Biochemist: What surface does this antibody Fv cover on its target, a bacterial large polyvalent protein associated domain-containing protein? Numbering runs sequentially along each chain.

The target: MSADGKKKYKIRHAAQQVAQRVKEDYPQVKTEIDFETIEAGEDAYVWITVDTPDLIDDVRAAACNYAGDFWEAEDIFIVPRMR

The starting Fv: VH: EVHLLESGGNLVQPGGSLRLSCAASGFTSPFAIMSWVRQAPGKGLEWVSGVNIKRDKTDYADAVKGRFTITRDNSKNTLYLQMNSLRAEDTAIYYCAKLSKVILIPDDSSWGQGTLVTVSS VL: DIQMTQSPSSLSASVGDRVTITCQASQDIYNFLAWYQQKPGKAPELRIYDASSLFTGVPSRFSGSGSGTDFTFTISSLQPEDIATYYCQQYRKFPWTFGPGTKVDIK

Predicted starting complex, target first:
Amino acid sequence: MSADGKKKYKIRHAAQQVAQRVKEDYPQVKTEIDFETIEAGEDAYVWITVDTPDLIDDVRAAACNYAGDFWEAEDIFIVPRMR
Amino acid sequence: EVHLLESGGNLVQPGGSLRLSCAASGFTSPFAIMSWVRQAPGKGLEWVSGVNIKRDKTDYADAVKGRFTITRDNSKNTLYLQMNSLRAEDTAIYYCAKLSKVILIPDDSSWGQGTLVTVSS
Amino acid sequence: DIQMTQSPSSLSASVGDRVTITCQASQDIYNFLAWYQQKPGKAPELRIYDASSLFTGVPSRFSGSGSGTDFTFTISSLQPEDIATYYCQQYRKFPWTFGPGTKVDIK
Repeated sequence: MSADGKKKYKIRHAAQQVAQRVKEDYPQVKTEIDFETIEAGEDAYVWITVDTPDLIDDVRAAACNYAGDFWEAEDIFIVPRMR
Repeated sequence: EVHLLESGGNLVQPGGSLRLSCAASGFTSPFAIMSWVRQAPGKGLEWVSGVNIKRDKTDYADAVKGRFTITRDNSKNTLYLQMNSLRAEDTAIYYCAKLSKVILIPDDSSWGQGTLVTVSS
Repeated sequence: DIQMTQSPSSLSASVGDRVTITCQASQDIYNFLAWYQQKPGKAPELRIYDASSLFTGVPSRFSGSGSGTDFTFTISSLQPEDIATYYCQQYRKFPWTFGPGTKVDIK
């Protein structure tokens, strides 16, 4: 597996982990992992649909906390996006 | 708490150069895009340049490409804008801003008070 | 580059009126859209981000909606302290761009 393929695999895993952990804390949300609409310096989006507006800030904070582990430890930038 | 303080604005002739500085404190987010945003007298806001601190990626508005360079001094927590070949249309208040694609806390959107650059014969 | 437009360029309304400002992007920006308020002589202040999320401390009379290319900013009951110029800004793609602004005055 090439160096690019290995990094792509790690990025997919990181995005899946962020999405999974958010759903474990907030079973009512829906997630979608997006590798296509990212911009320079970003590795993946995790789109999170929150039907309860009062929860959006809590969900955002949790998602960013989980993404933070990959930012610091592995130089992988998963960007949570609320919708 | 994030505090941004710009300096270096001055009167300069067309073709001249200036370097703007932004002293910054309290950087806590890897999502921050440290930016320069300008506003000509009586006009709207124009994003000029920014840098993604984590990835050291920079970009520029078309109007300033090749003339302006954004840089950062990690040891001083200071953002710079080197402005060369200045033109009358570069006259503006220049704001330093911490802008973020992810907003978690109030400090993730922070603006300085601006520094005035006047380019006039 | 992504061009942003705003309507109207200016408006006057009475205290208590509902005020609506629209913003259009030249291409899909998803929900990467912010609304800023700027008072004369001051730096801009964020009011709405991600198209509809209210920034901390912003009164609930402010709201935003839309996605894709068409966005709306609403003040449900205009107050005297809301006199300002309002800008939309896309942060989907570099270079980031602002709309031309909408000046809001009280009659």

Structural biologist: It covers strands and adjoining helices and loops, including hydrophobic W47, W71 and F77, acidic E42, D43 and D75, and basic R60 and R81. All structures and binding outcomes here are computed, not measured.

Biochemist: What happens to binding if we go with heavy-chain R55I?

Structural biologist: It is predicted to weaken. In CDR-H2, R55 forms salt bridges with target D43 and D75, hydrogen-bonds to the D75 backbone and rests against G41 and F77. Isoleucine keeps only the G41 contact. Heavy-chain K54 picks up D75, apparently without making up the loss.

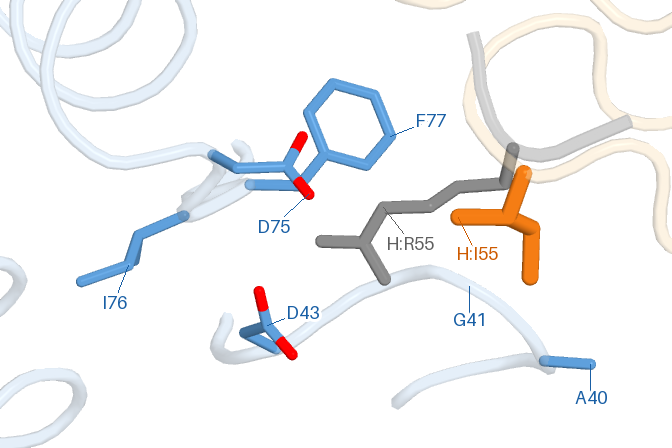
Heavy-chain R55I near target D43, D75 and F77, with the old side chain gray, the new one orange and target residues blue. The close-ups each come from a single predicted structure, whose polar contacts are dashed; the text counts only contacts that most of the models share.

Biochemist: Heavy-chain K54Y with light-chain F94L: good idea or bad idea?

Structural biologist: Bad idea; predicted binding drops. Heavy-chain position 54 trades target F77 for W71, while heavy-chain F31 loses W71. Light-chain position 94 only grazes target E39 either way. New contacts appear too, so the cause is unclear, and neither mutation can be singled out.

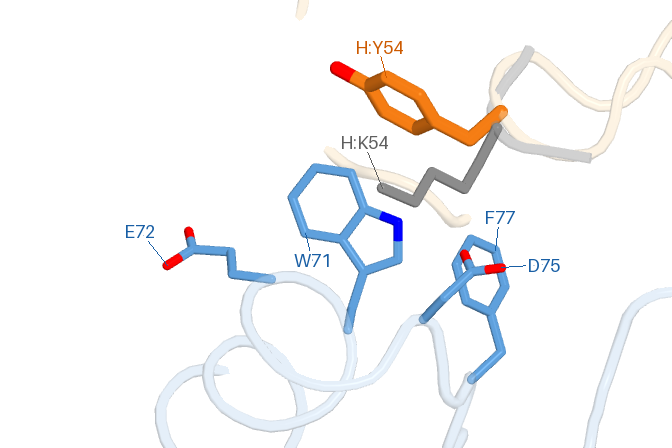
Heavy-chain K54Y near target W71, D75 and F77.

Biochemist: Would the light-chain Y30F candidate outcompete the parent?

Structural biologist: Plausibly not; the predictions look evenly matched. Without its hydroxyl, this CDR-L1 ring keeps target T37 but loses W47, while two heavy-chain residues gain hydrogen bonds. The hydroxyl seems dispensable, but the parent stays.

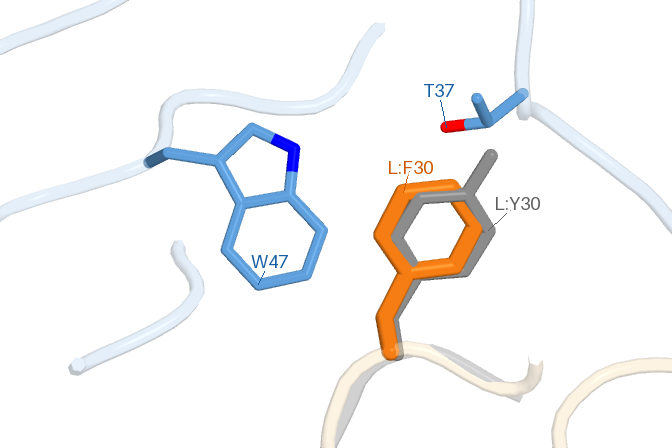
Light-chain Y30F near target T37 and W47.

Biochemist: Suppose we introduce light-chain D50I. What happens?

Structural biologist: Predicted binding decreases sharply. D50, in CDR-L2, forms a salt bridge with target R81, which isoleucine cannot do. That may be the cause, but the candidate cannot be placed reliably on the target.

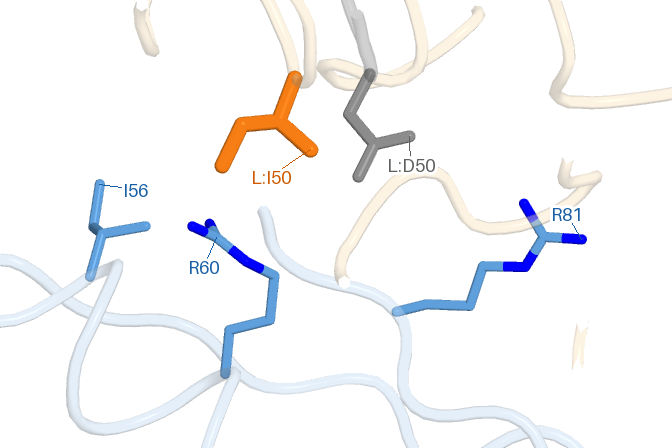
Light-chain D50I near target I56, R60 and R81.

Biochemist: Is binding enhanced by light-chain R92D?

Structural biologist: Yes, it is predicted to be, and this becomes the parent. In CDR-L3, arginine contacts target T37 and pairs with E39. Aspartate instead forms a salt bridge with target R81 and hydrogen-bonds to it through its own backbone. An acid probably suits the neighborhood of R81 better than another positive charge.

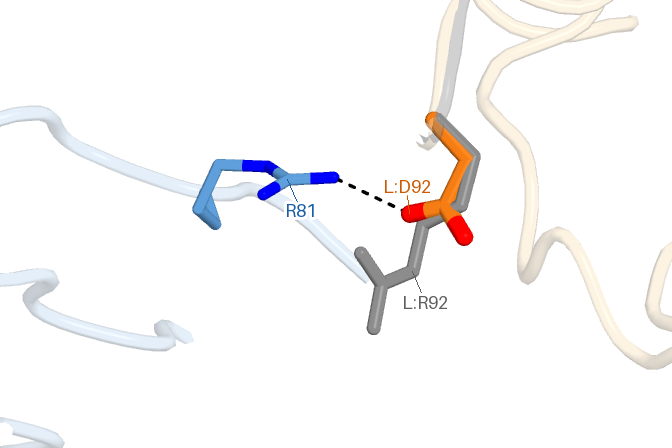
Light-chain R92D near target R81, with the old binder laid onto the new pose.

Biochemist: On that parent, what does light-chain D50M do to binding?

Structural biologist: It gets much weaker in the model. D50 now pairs with target R60; methionine exchanges that salt bridge for contact with I56 and M82. Both hydrophobic replacements fare badly, suggesting that the negative charge matters.

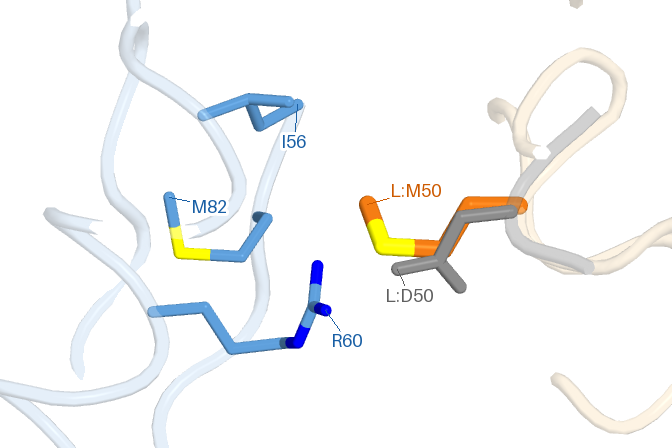
Light-chain D50M near target I56, R60 and M82.

Biochemist: Is heavy-chain K57R with light-chain Y30N a good idea or a bad one?

Structural biologist: A bad one; computed binding drops steeply. In the parent, heavy-chain K57 lies against target A40 and G41, and light-chain Y30 against W47. Losing the aromatic ring could hurt, but no trustworthy pose emerges, and the mutations' effects cannot be separated.

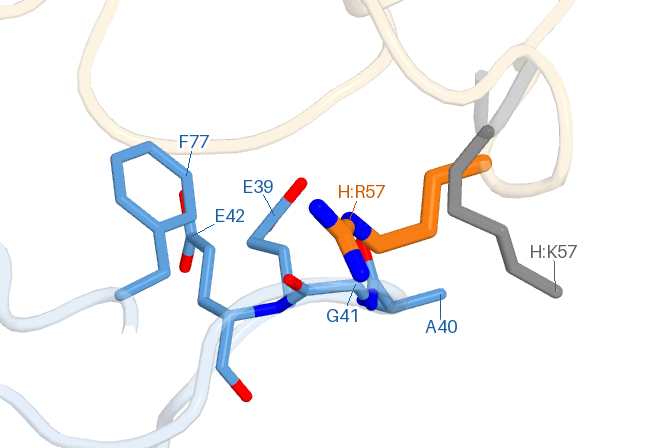
Heavy-chain K57R near target A40 and G41, with the candidate laid onto the parent's pose.

Biochemist: Would heavy-chain K101R with light-chain F32M outcompete the parent?

Structural biologist: No, it is expected to lose by a wide margin. In CDR-H3, arginine preserves lysine's salt bridge to target E42 and hydrogen bond to Y45. In CDR-L1, phenylalanine touches target W47 and R81, whereas methionine keeps only R81. Some heavy-chain packing also disappears. This pair alone cannot apportion the blame.

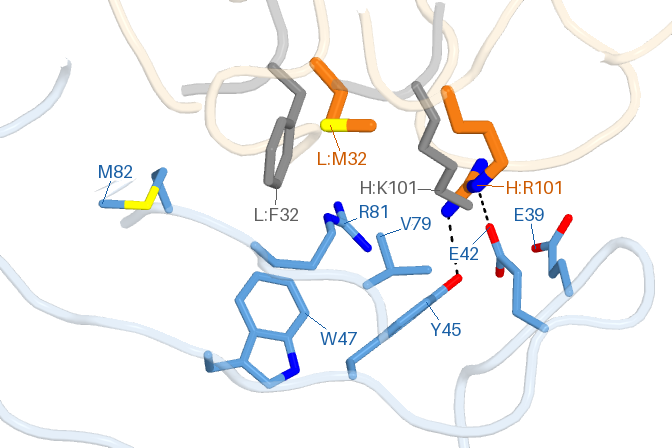
Heavy-chain K101R and light-chain F32M near target E42, Y45, W47 and R81.

Biochemist: Say we introduce heavy-chain K101R alone. What happens?

Structural biologist: Predicted binding decreases. Both side chains engage target E42 and Y45 and sit near the like charge of R81, so the contacts don't explain it. The pair's larger drop suggests that light-chain F32M adds harm of its own.

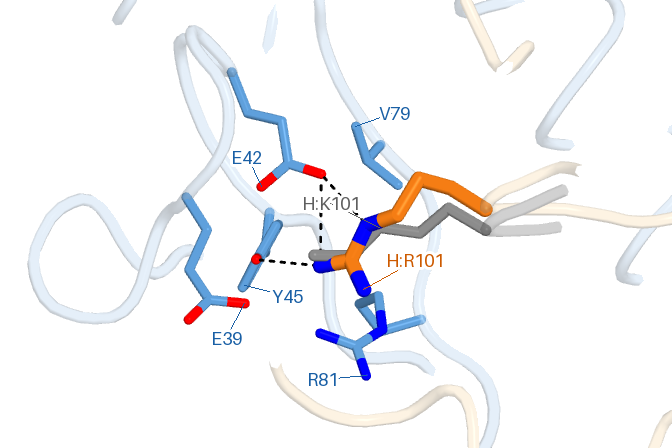
Heavy-chain K101R near target E42, Y45 and R81.

Biochemist: Does heavy-chain K101N enhance binding?

Structural biologist: No, modelled binding is greatly diminished. Asparagine escapes the repulsion from target R81, but loses Y45 and offers E42 only a hydrogen bond in place of a salt bridge. Together with the arginine result, that suggests lysine's charge and shape both count.

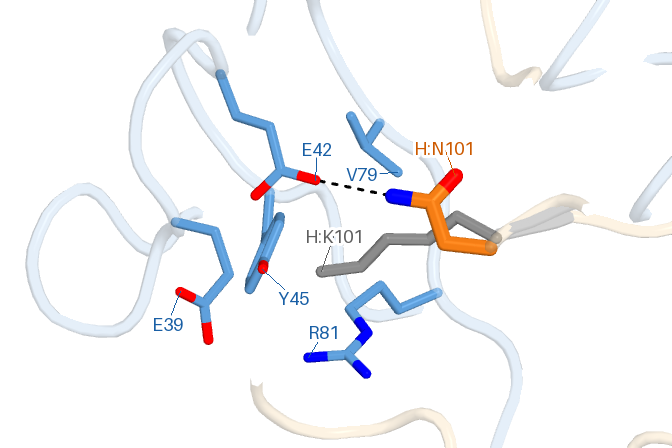
Heavy-chain K101N near target E42, Y45 and R81.

Biochemist: What if we go with heavy-chain R55T?

Structural biologist: Predicted binding gets far weaker. Threonine still touches target G41 and F77, but the D43 salt bridge and D75 backbone hydrogen bond vanish, and the pose shifts. As with isoleucine, a short, neutral side chain seems unable to hold these acidic loops.

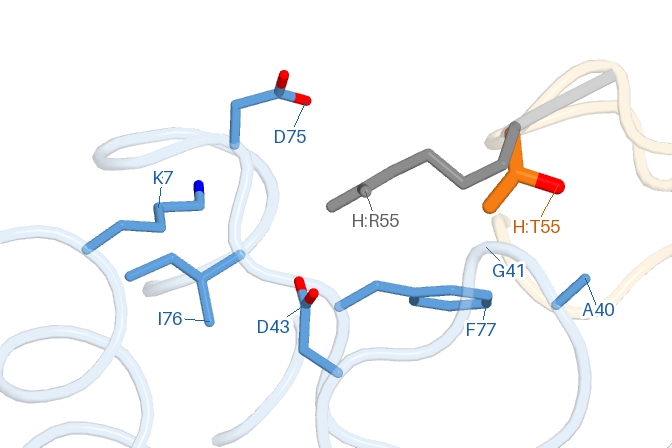
Heavy-chain R55T near target G41, D43, D75 and F77.

Biochemist: Light-chain F32E: good or bad for binding?

Structural biologist: Bad; predicted affinity falls heavily, with no dependable pose to inspect. Glutamate might complement target R81, but it removes the ring lying against both R81 and W47. Like the methionine candidate, it points to a need for aromatic packing.

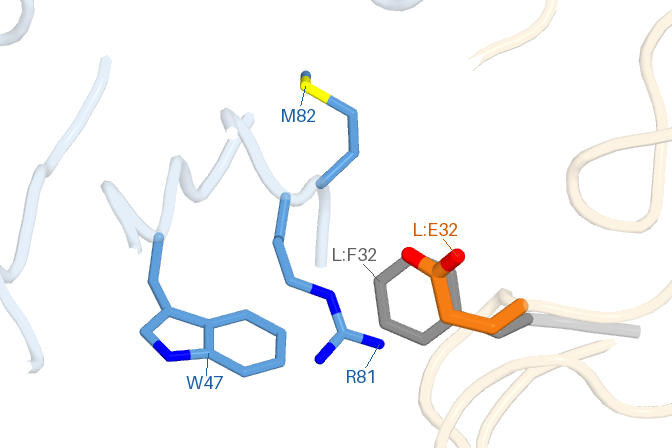
Light-chain F32E near target W47, R81 and M82.

Biochemist: Would light-chain N31R beat the parent for the target?

Structural biologist: Yes, plausibly; it is predicted to bind better and becomes the parent. This CDR-L1 asparagine only brushes target M82 and R83, while arginine settles against I56 and R83. Light-chain Y49, D50 and S53 also gain contacts with target R60. The benefit probably comes from reach and packing, since no salt bridge is added.

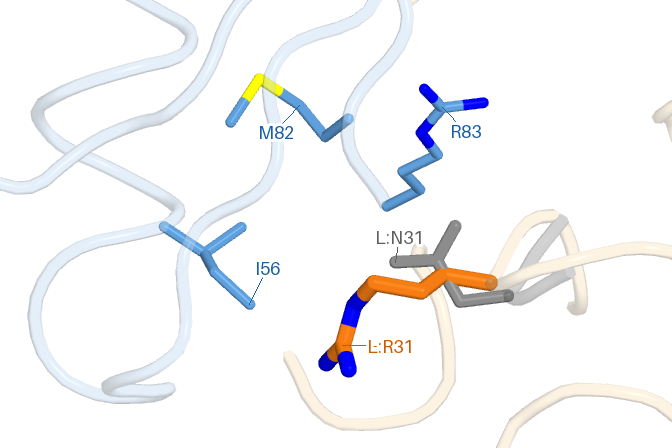
Light-chain N31R near target I56, M82 and R83.

Biochemist: And if we introduce light-chain Y49E?

Structural biologist: Computed binding decreases greatly. This framework tyrosine leans on target R60, while glutamate finds no stable contact, and heavy-chain V102 loses R60 too. Opposite charge apparently cannot substitute for a well-placed ring.

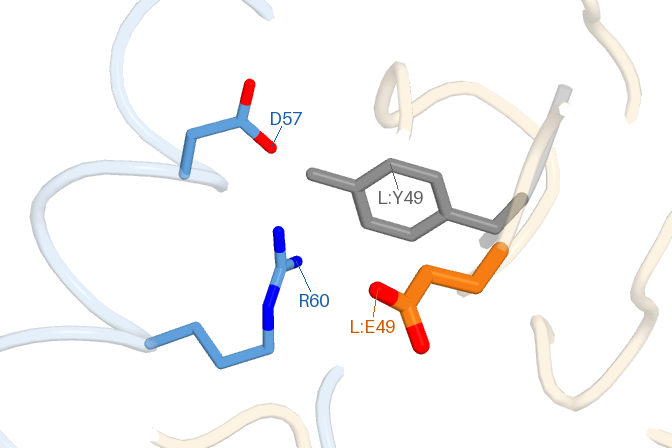
Light-chain Y49E near target D57 and R60.

Biochemist: Is binding enhanced by heavy-chain F31Y with heavy-chain K54I?

Structural biologist: Yes, in the prediction, and both are kept. In CDR-H1, tyrosine retains phenylalanine's contacts with target C64, F77, V79 and P80 and adds a hydrogen bond to the I78 backbone. In CDR-H2, lysine scarcely reaches target W71 and D75, whereas isoleucine nestles against hydrophobic W71 and F77. Either mutation, or both, could be responsible.

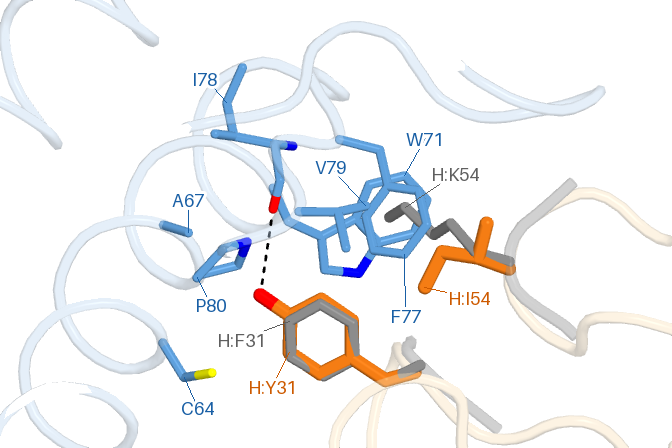
Heavy-chain F31Y and K54I near target C64, W71, F77, I78, V79 and P80.

Biochemist: Which design is best overall?

Structural biologist: The one carrying light-chain R92D and N31R with heavy-chain F31Y and K54I. It is predicted to bind far better than the start, with a confidently modelled interface.

Its sequence: VH: EVHLLESGGNLVQPGGSLRLSCAASGFTSPYAIMSWVRQAPGKGLEWVSGVNIIRDKTDYADAVKGRFTITRDNSKNTLYLQMNSLRAEDTAIYYCAKLSKVILIPDDSSWGQGTLVTVSS VL: DIQMTQSPSSLSASVGDRVTITCQASQDIYRFLAWYQQKPGKAPELRIYDASSLFTGVPSRFSGSGSGTDFTFTISSLQPEDIATYYCQQYDKFPWTFGPGTKVDIK

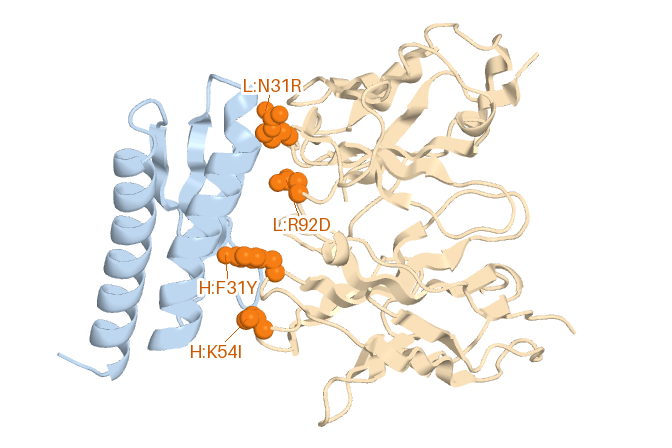
The whole final complex, with the target pale blue, the binder pale orange and side chains that differ from the start as orange spheres.

Biochemist: So what does this target want from a binder?

Structural biologist: The predictions favor charges matched to each patch. The target's acidic loops call for heavy-chain R55 against D43 and D75, and heavy-chain K101 against E39 and E42. Its R60 and R81 call for acids at light-chain positions 50 and 92, respectively.

Around those charges, the models favor close packing: light-chain rings F32 against target W47 and R81 and Y49 against R60, and the long light-chain R31 reaching I56 and R83. Tyrosine or phenylalanine appears acceptable at light-chain position 30. Heavy-chain Y31 and I54, as a pair, suit the hydrophobic patch around target F77.

They disfavor short, neutral residues at heavy-chain position 55, replacing heavy-chain K101 even with arginine, hydrophobic residues at light-chain position 50, and swapping light-chain F32 or Y49 for glutamate, even with a target arginine nearby.